Scientist: The target is NifU-like protein, and the binder is a 63-residue minibinder.
Target sequence: MSKDDIKEDRLDGWIYSKIVEDHFFNPRNVLLDDQKEGDFDAIGVIGSPACGDVMKVYLKIRDDIIMDFKWKTFGCASAIASTSVLSEMVVGKSIEEAYKIGARQIIEVLGGLPPKKIHCSIMGDRALRLAIDDYKERNRS
Starting binder: RRRRLSREEVRELVERNLGPSFAEDVLEQVDPDDPADRALLRRMVRRQGLFDREAARRVLALI

A model of the two together, with the target as the first chain:
């Protein structure tokens, strides 16, 4: 049985774009169960465990180029989809290029987000910057 | 009988196991009393198993 509402614009249903839907249900580069923090060159963590919104980003870096981006989170669909998109945006980029990526660029690739989700749900870019900071700290000498 | 959880029970179950942001997101998109939306609910919860398999399994067992 389906809903009796106006189905064409999904007023009562799925509130996200098709791009968000794809990245939520088929997230790219999610950290695998058999991968450990020691397998990566840098780690960034943002958020609070108390509210359940924790984002972790794990990088493999060679010659200042991001070779692999893995992540995990306990966020909403927009947090998950935005980080999935970010992972694809940054693999192959230098850490300097990746550091500049912010929420606006991510939202553009997602085809937009509901206004309520813009301010609180995008954590991956901040976690990425923290991971790059961690990499630079580890390699200062 | 109470074989199917109410909307508030779904909110509490999802929030406790998978976090408040995800629970709010689910309830914005899913009416647990609508059979067609139960499939969407299960797919959303199952997907979170990539991040916490046991938490997702606990929720799936009750919805």
Colleague: Every structure here is computed, and so is every effect on binding: read them as model predictions, not measurements.

Scientist: Could a swap of D to A at position 25, on the binder's second helix, boost its hold on the target?
Colleague: No, it likely reduces binding, and by a large margin. D25 hydrogen-bonds to target Y16 and to the backbone of A77, forms a salt bridge with K117 and packs against Y16 and C76. The model finds no convincing bound arrangement for A25. Alanine has neither charge nor polar group, so it can't replace the salt bridge or the hydrogen bonds, which probably explains much of the drop. The baseline keeps D25.

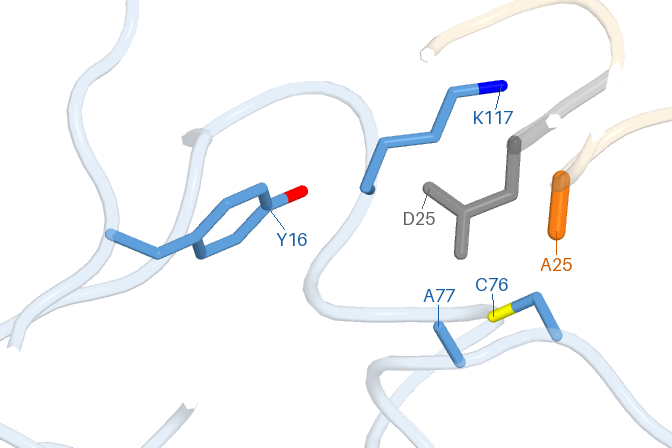
Close-up of D to A at position 25, with the old side chain in gray, the new one in orange and target residues Y16, C76, A77 and K117 in blue. Only one of the repeated predictions is pictured each time, with dashes for its possible hydrogen bonds; the text counts only contacts that most of the models share.

Scientist: Is the P to I variant at position 20, also on helix 2, a weaker or stronger partner for the target?
Colleague: Apparently neither; the prediction is roughly level. P20 only grazes the target's C51 and G52, while I20 packs against C51. The extra greasy contact seems too small to matter, perhaps because it lies at the margin of the interface. P20 stays.

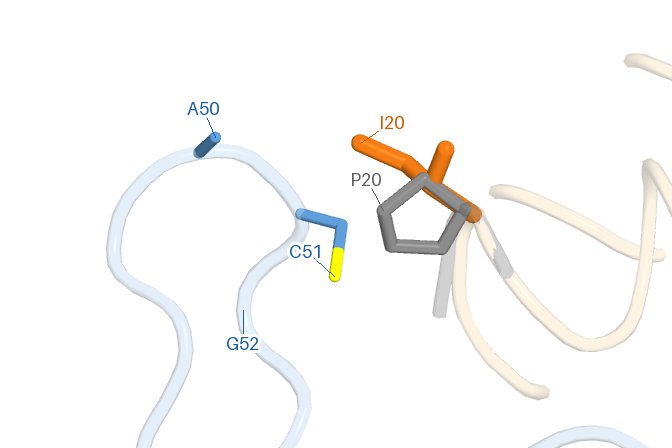
Close-up of P to I at position 20, with target residues A50, C51 and G52.

Scientist: Tell me what Q to E at position 48, on helix 3, does to affinity for the target.
Colleague: It is predicted to lower it sharply. Q48's side chain hydrogen-bonds to the backbone of target G75. With E48, the model no longer settles on a believable complex, so there are no new contacts to read. The swap puts a negative charge in place of a neutral amide, and this spot may not accept one. The baseline keeps Q48.

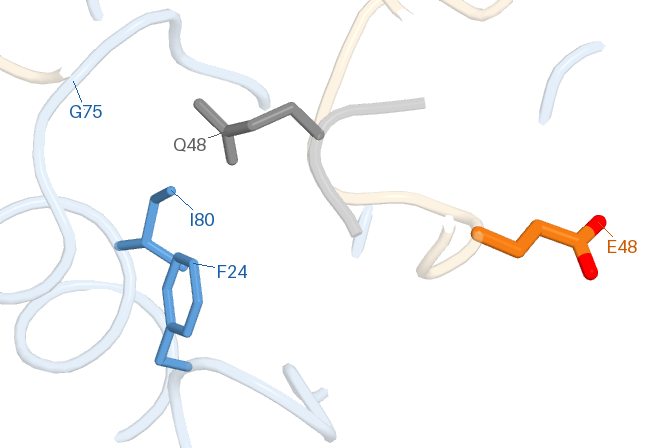
Close-up of Q to E at position 48, laid onto the earlier design's pose, with target residues F24, G75 and I80.

Scientist: Would the D to T variant at position 37, on helix 3, bind the target weaker than the baseline, or stronger?
Colleague: Weaker, most likely, and by a wide margin. Yet D37 has no steady contact with the target, and the T37 complex isn't modelled with confidence. The contacts therefore don't explain the loss. D37 may matter to the binder's own fold, but that is only a guess. D37 stays.

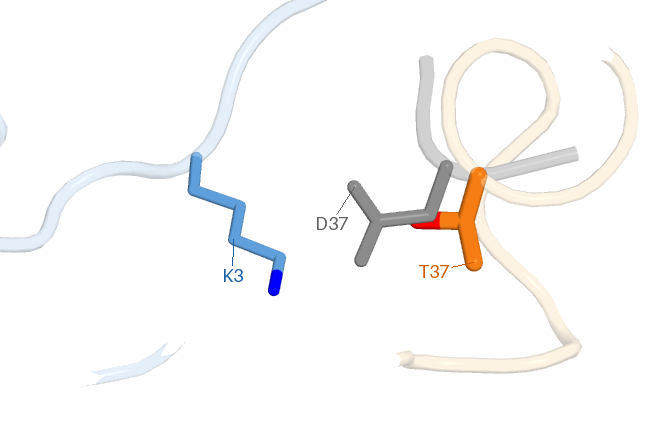
Close-up of D to T at position 37, laid onto the earlier design's pose, with target residue K3.

Scientist: Could Q to N at position 29, on helix 2, boost binding?
Colleague: Yes, it likely does. Q29 packs against target W14, I15 and Y16 and hydrogen-bonds to the backbone of I15. N29 keeps that hydrogen bond and the packing on W14 and I15, but not the Y16 contact. Both side chains end in an amide; asparagine's is simply shorter, and may fit this crowded loop more easily. N29 joins the baseline.

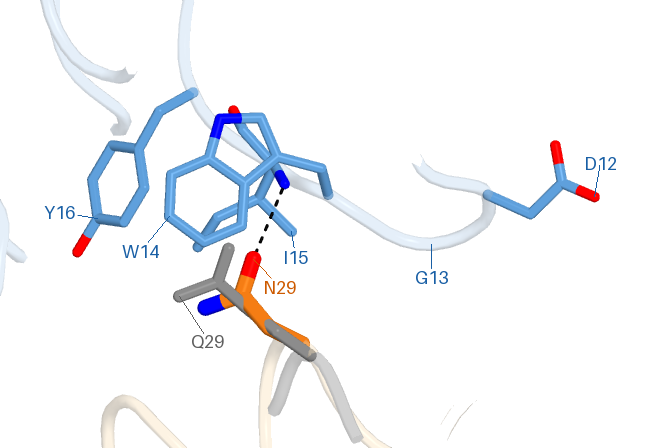
Close-up of Q to N at position 29, with target residues D12, G13, W14, I15 and Y16.

Scientist: Is the F to K variant at position 51, on helix 3, a weaker or stronger partner for the target?
Colleague: Far weaker, it appears. F51 packs against target V30, W71, K72, T73 and I80, a largely greasy surface. No dependable pose emerges for K51. Lysine gives up the aromatic ring and brings a positive charge to a patch that already contains K72, so a poor match is the likely reason. F51 stays.

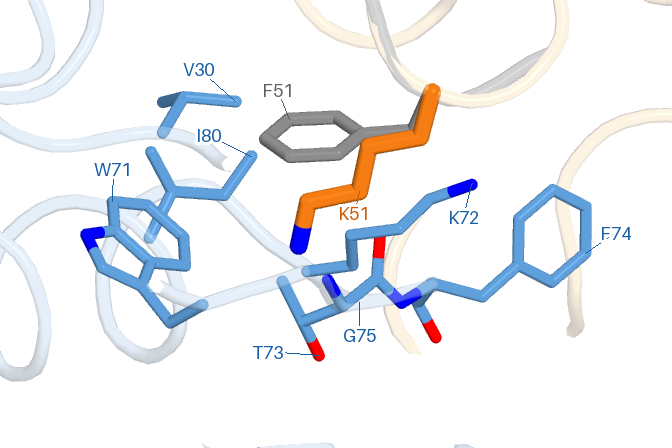
Close-up of F to K at position 51, laid onto the earlier design's pose, with target residues V30, W71, K72, T73, F74, G75 and I80.

Scientist: Tell me what E to Q at position 24, on helix 2, does to affinity for the target.
Colleague: It is expected to leave it about unchanged. E24 forms a salt bridge with target K116, and Q24, being neutral, has no lasting contact with the target. Losing that charge pair costs little in the prediction, so the bridge is probably a minor one. The baseline keeps E24.

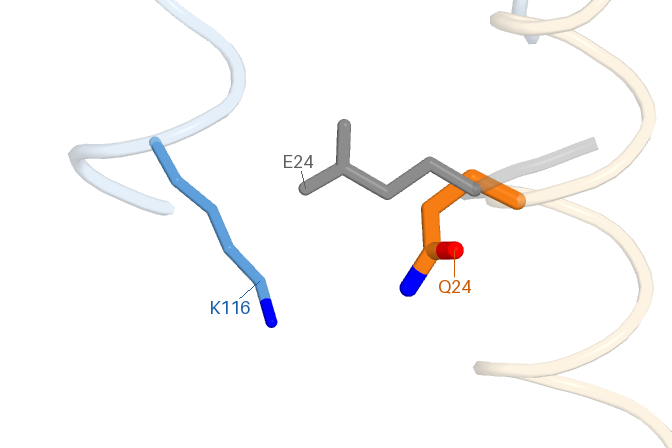
Close-up of E to Q at position 24, with target residue K116.

Scientist: Would the Q to R variant at position 48 bind the target weaker than the baseline, or stronger?
Colleague: Stronger, most likely. R48 keeps the hydrogen bond to the backbone of target G75 that Q48 makes, and also packs against F74. Arginine's longer side chain can plausibly do both jobs, and its positive charge is evidently tolerated in the model. R48 joins N29 in the baseline.

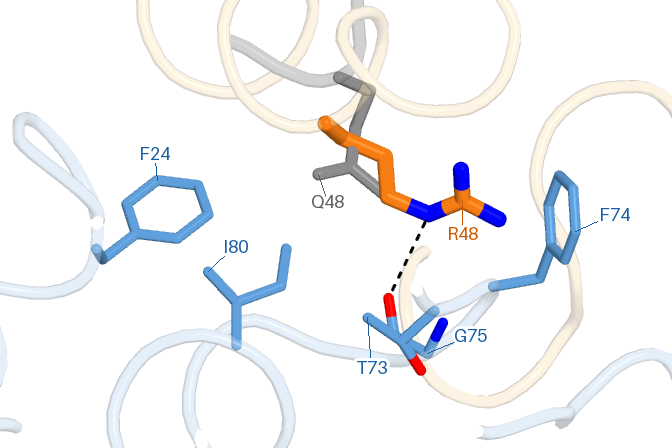
Close-up of Q to R at position 48, with target residues F24, T73, F74, G75 and I80.

Scientist: Could A to R at position 36, on helix 3, boost the binder's grip on the target?
Colleague: Yes, it likely does, though the contacts hardly say why. A36 has no steady contact with the target, and R36 merely brushes L11. Arginine is larger and charged, but nothing listed shows it gaining a firm partner. R36 is carried forward, alongside N29 and R48.

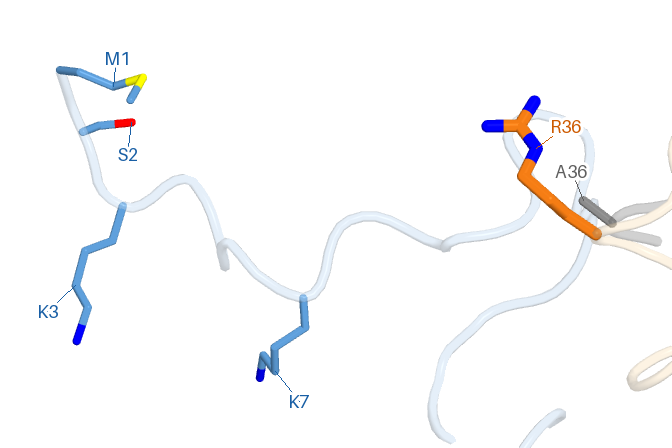
Close-up of A to R at position 36, with target residues M1, S2, K3 and K7.

Scientist: Is the S to H variant at position 21, on helix 2, a weaker or stronger partner for the target?
Colleague: Weaker, it appears. S21 hydrogen-bonds to target D53. H21 keeps that bond and packs on D53 as well, so its own contacts don't account for the decline. Histidine is much bulkier than serine, and the spot may simply favor something small. S21 stays.

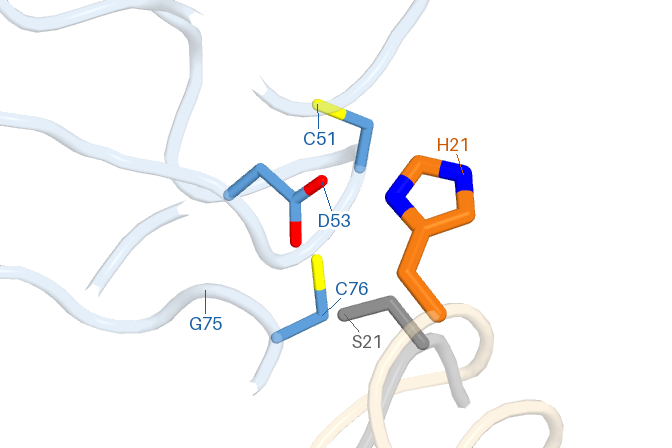
Close-up of S to H at position 21, with target residues C51, D53, G75 and C76.

Scientist: Tell me what L to M at position 50, on helix 3, does to affinity for the target.
Colleague: It probably leaves it unchanged. L50 lightly touches target P27, while M50 packs on both P27 and V30. Both side chains are greasy and similar in size, so a near-even result is unsurprising, and the added contact brings no predicted benefit. The baseline keeps L50.

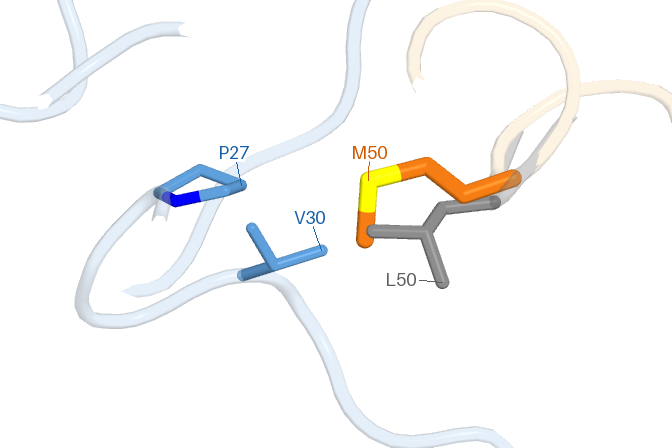
Close-up of L to M at position 50, with target residues P27 and V30.

Scientist: Would the R to H variant at position 4, in the loop near the binder's start, bind the target weaker than the baseline, or stronger?
Colleague: Probably neither; the two are modelled as roughly equal. Neither R4 nor H4 has a steady contact with the target. L50 packs more firmly on P27 in this variant, but without a visible payoff. A residue away from the interface would be expected to matter little. R4 stays.

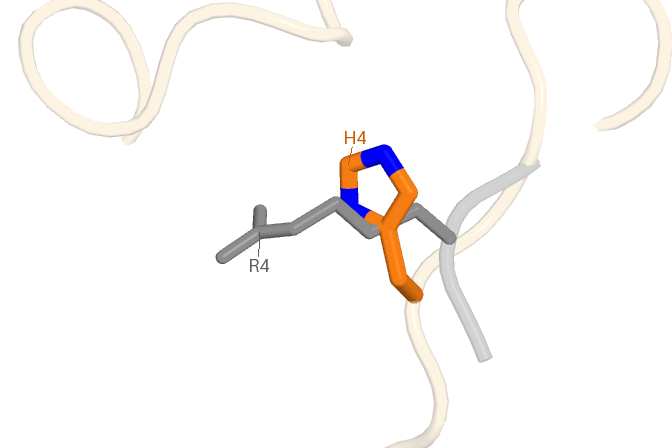
Close-up of R to H at position 4, with no target residue close enough to be drawn.

Scientist: Could F to W at position 51 boost binding?
Colleague: No, it likely reduces it. In the current baseline F51 packs against target V30, W71, K72, T73, F74 and I80. W51 keeps all of these except I80, and elsewhere F22 loses its packing on C76. Tryptophan is aromatic too, but larger, and that extra bulk may fit less well here. F51 stays.

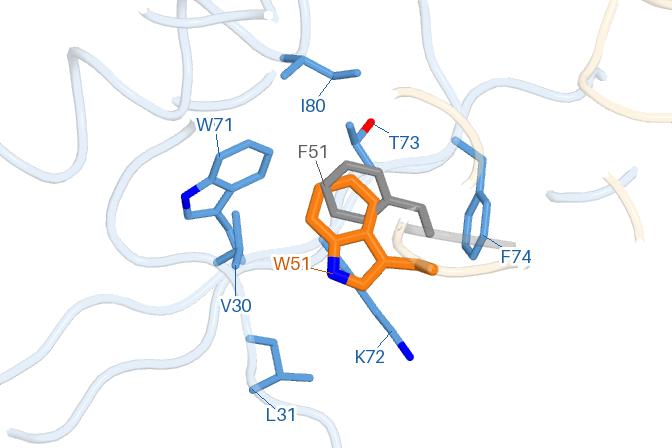
Close-up of F to W at position 51, with target residues V30, L31, W71, K72, T73, F74 and I80.

Scientist: Is the E to Y variant at position 28, on helix 2, a weaker or stronger partner for the target?
Colleague: Weaker, it appears. E28 forms salt bridges with target K116 and K117 and packs on I15 and K116. Y28 retains only the I15 contact. Tyrosine carries no negative charge to pair with the two lysines, which is a likely reason for the loss. D25 and N29 also each drop a packing contact. E28 stays.

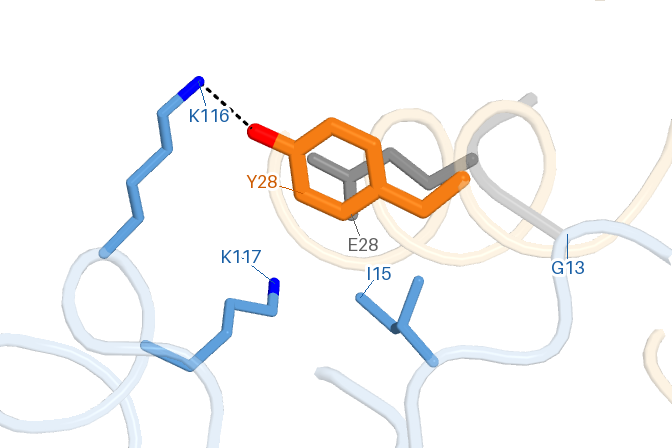
Close-up of E to Y at position 28, with target residues G13, I15, K116 and K117.

Scientist: Tell me what M to F at position 44, on helix 3, does to affinity for the target.
Colleague: It is predicted to lower it sharply. M44 packs against target W14, F24 and F25, and F44 touches the same three. The direct contacts therefore don't explain the size of the drop, although F22 loses C76 and E28 loses I15. Perhaps a stiff ring settles less easily among those aromatics than flexible methionine. M44 stays.

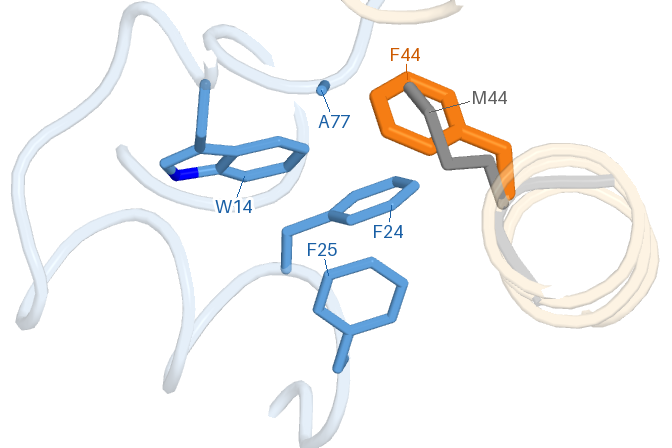
Close-up of M to F at position 44, with target residues W14, F24, F25 and A77.

Scientist: Would the M to W variant at position 44 bind the target weaker than the baseline, or stronger?
Colleague: Weaker, most likely, again by a lot. W44 keeps W14, F24 and F25 and even adds A77, while D25 gives up its packing on C76. More contact does not bring better predicted binding here; a large, rigid ring may be too much for the space. The baseline keeps M44.

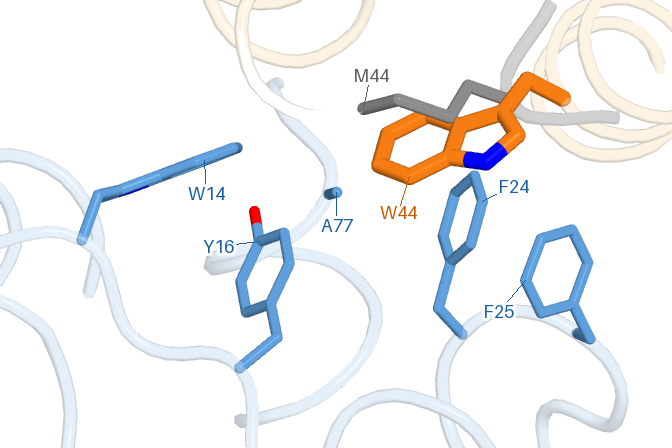
Close-up of M to W at position 44, with target residues W14, Y16, F24, F25 and A77.

Scientist: Could R to Y at position 48 boost binding?
Colleague: No, it likely reduces it. Y48 keeps R48's packing on target F74 and its hydrogen bond to the backbone of G75, and adds I80. Elsewhere, F22 loses C76 while L50 gains P27. That balance doesn't clearly explain the result; the loss of arginine's positive charge may contribute. R48 stays.

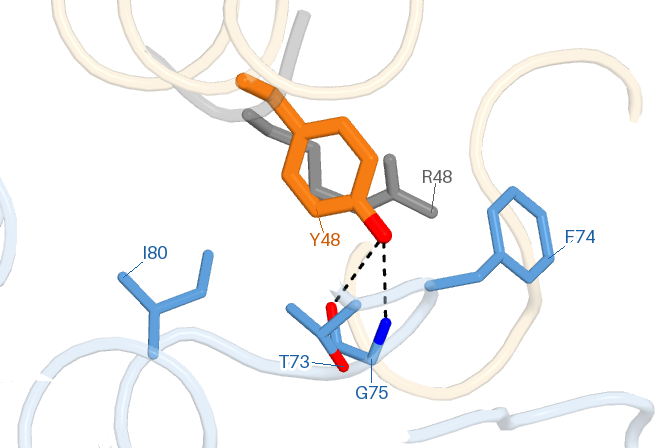
Close-up of R to Y at position 48, with target residues T73, F74, G75 and I80.

Scientist: Is the E to F variant at position 24 a weaker or stronger partner for the target?
Colleague: Much weaker, it appears. E24 now only skims target K116, and with F24 in the binder the model can't place the complex reliably. Since neutral, polar Q24 is predicted to be harmless, the trouble is probably the large greasy ring rather than the missing charge. E24 stays.

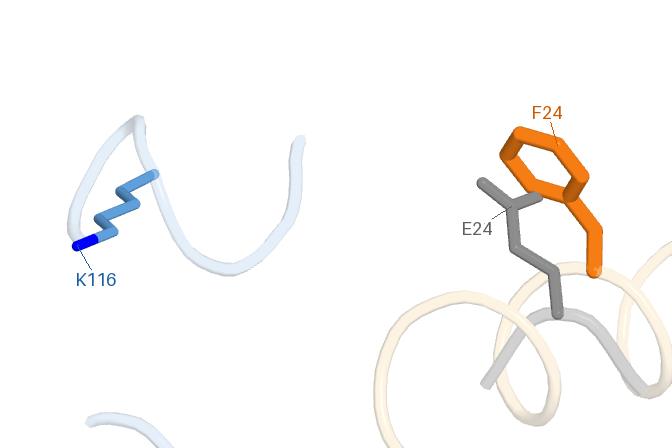
Close-up of E to F at position 24, with target residue K116.

Scientist: Tell me what R to M at position 43, on helix 3, does to affinity for the target.
Colleague: It is expected to lower it. R43 and M43 both pack on target F25, so that contact isn't the difference. Nearby, N29 loses its packing on I15 and R47 loses P27. Methionine also lacks arginine's positive charge, which may matter, though no charged partner is listed. R43 stays.

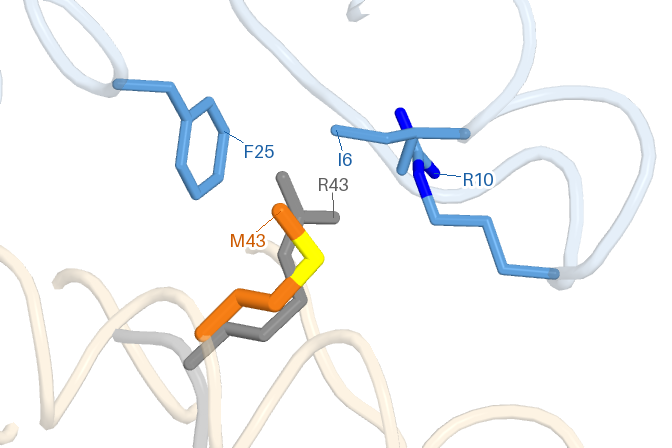
Close-up of R to M at position 43, with target residues I6, R10 and F25.

Scientist: So which design stands as the overall best?
Colleague: The baseline with three swaps: Q to N at 29, Q to R at 48 and A to R at 36. It is predicted to bind far better than the starting design, and its modelled interface is confident.
Final binder: RRRRLSREEVRELVERNLGPSFAEDVLENVDPDDPRDRALLRRMVRRRGLFDREAARRVLALI

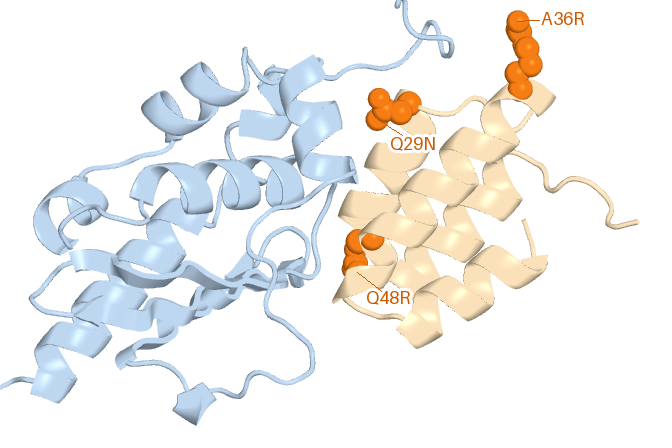
The whole final complex, with the target in pale blue, the binder in pale orange and the side chains that differ from the start as orange spheres.

Scientist: What does this target want from a binder?
Colleague: The predictions favor acids on helix 2 facing the target's lysines: D25 toward K117, E28 toward K116 and K117. Keep both; A25 and Y28 each look costly. Position 24 matters less: it can lose its charge, but not take a phenylalanine. At 29, a short amide that reaches the backbone of I15 looks best, and at 21 small serine beats histidine.

On helix 3, keep phenylalanine at 51 for the greasy patch around V30, W71 and I80; lysine and tryptophan both fall short. Keep flexible methionine at 44 among W14, F24 and F25, and avoid rings there. Arginine suits 48, beside F74 and G75, where glutamate fares badly and tyrosine trails. Arginine is also favored at 43 and 36, though for 36 the reason is unclear. D37 is best left alone despite lacking a contact.

Positions 4, 20 and 50 look tolerant of the swaps tried. Above all, don't just count contacts: several variants here keep or add them and are still predicted to bind worse.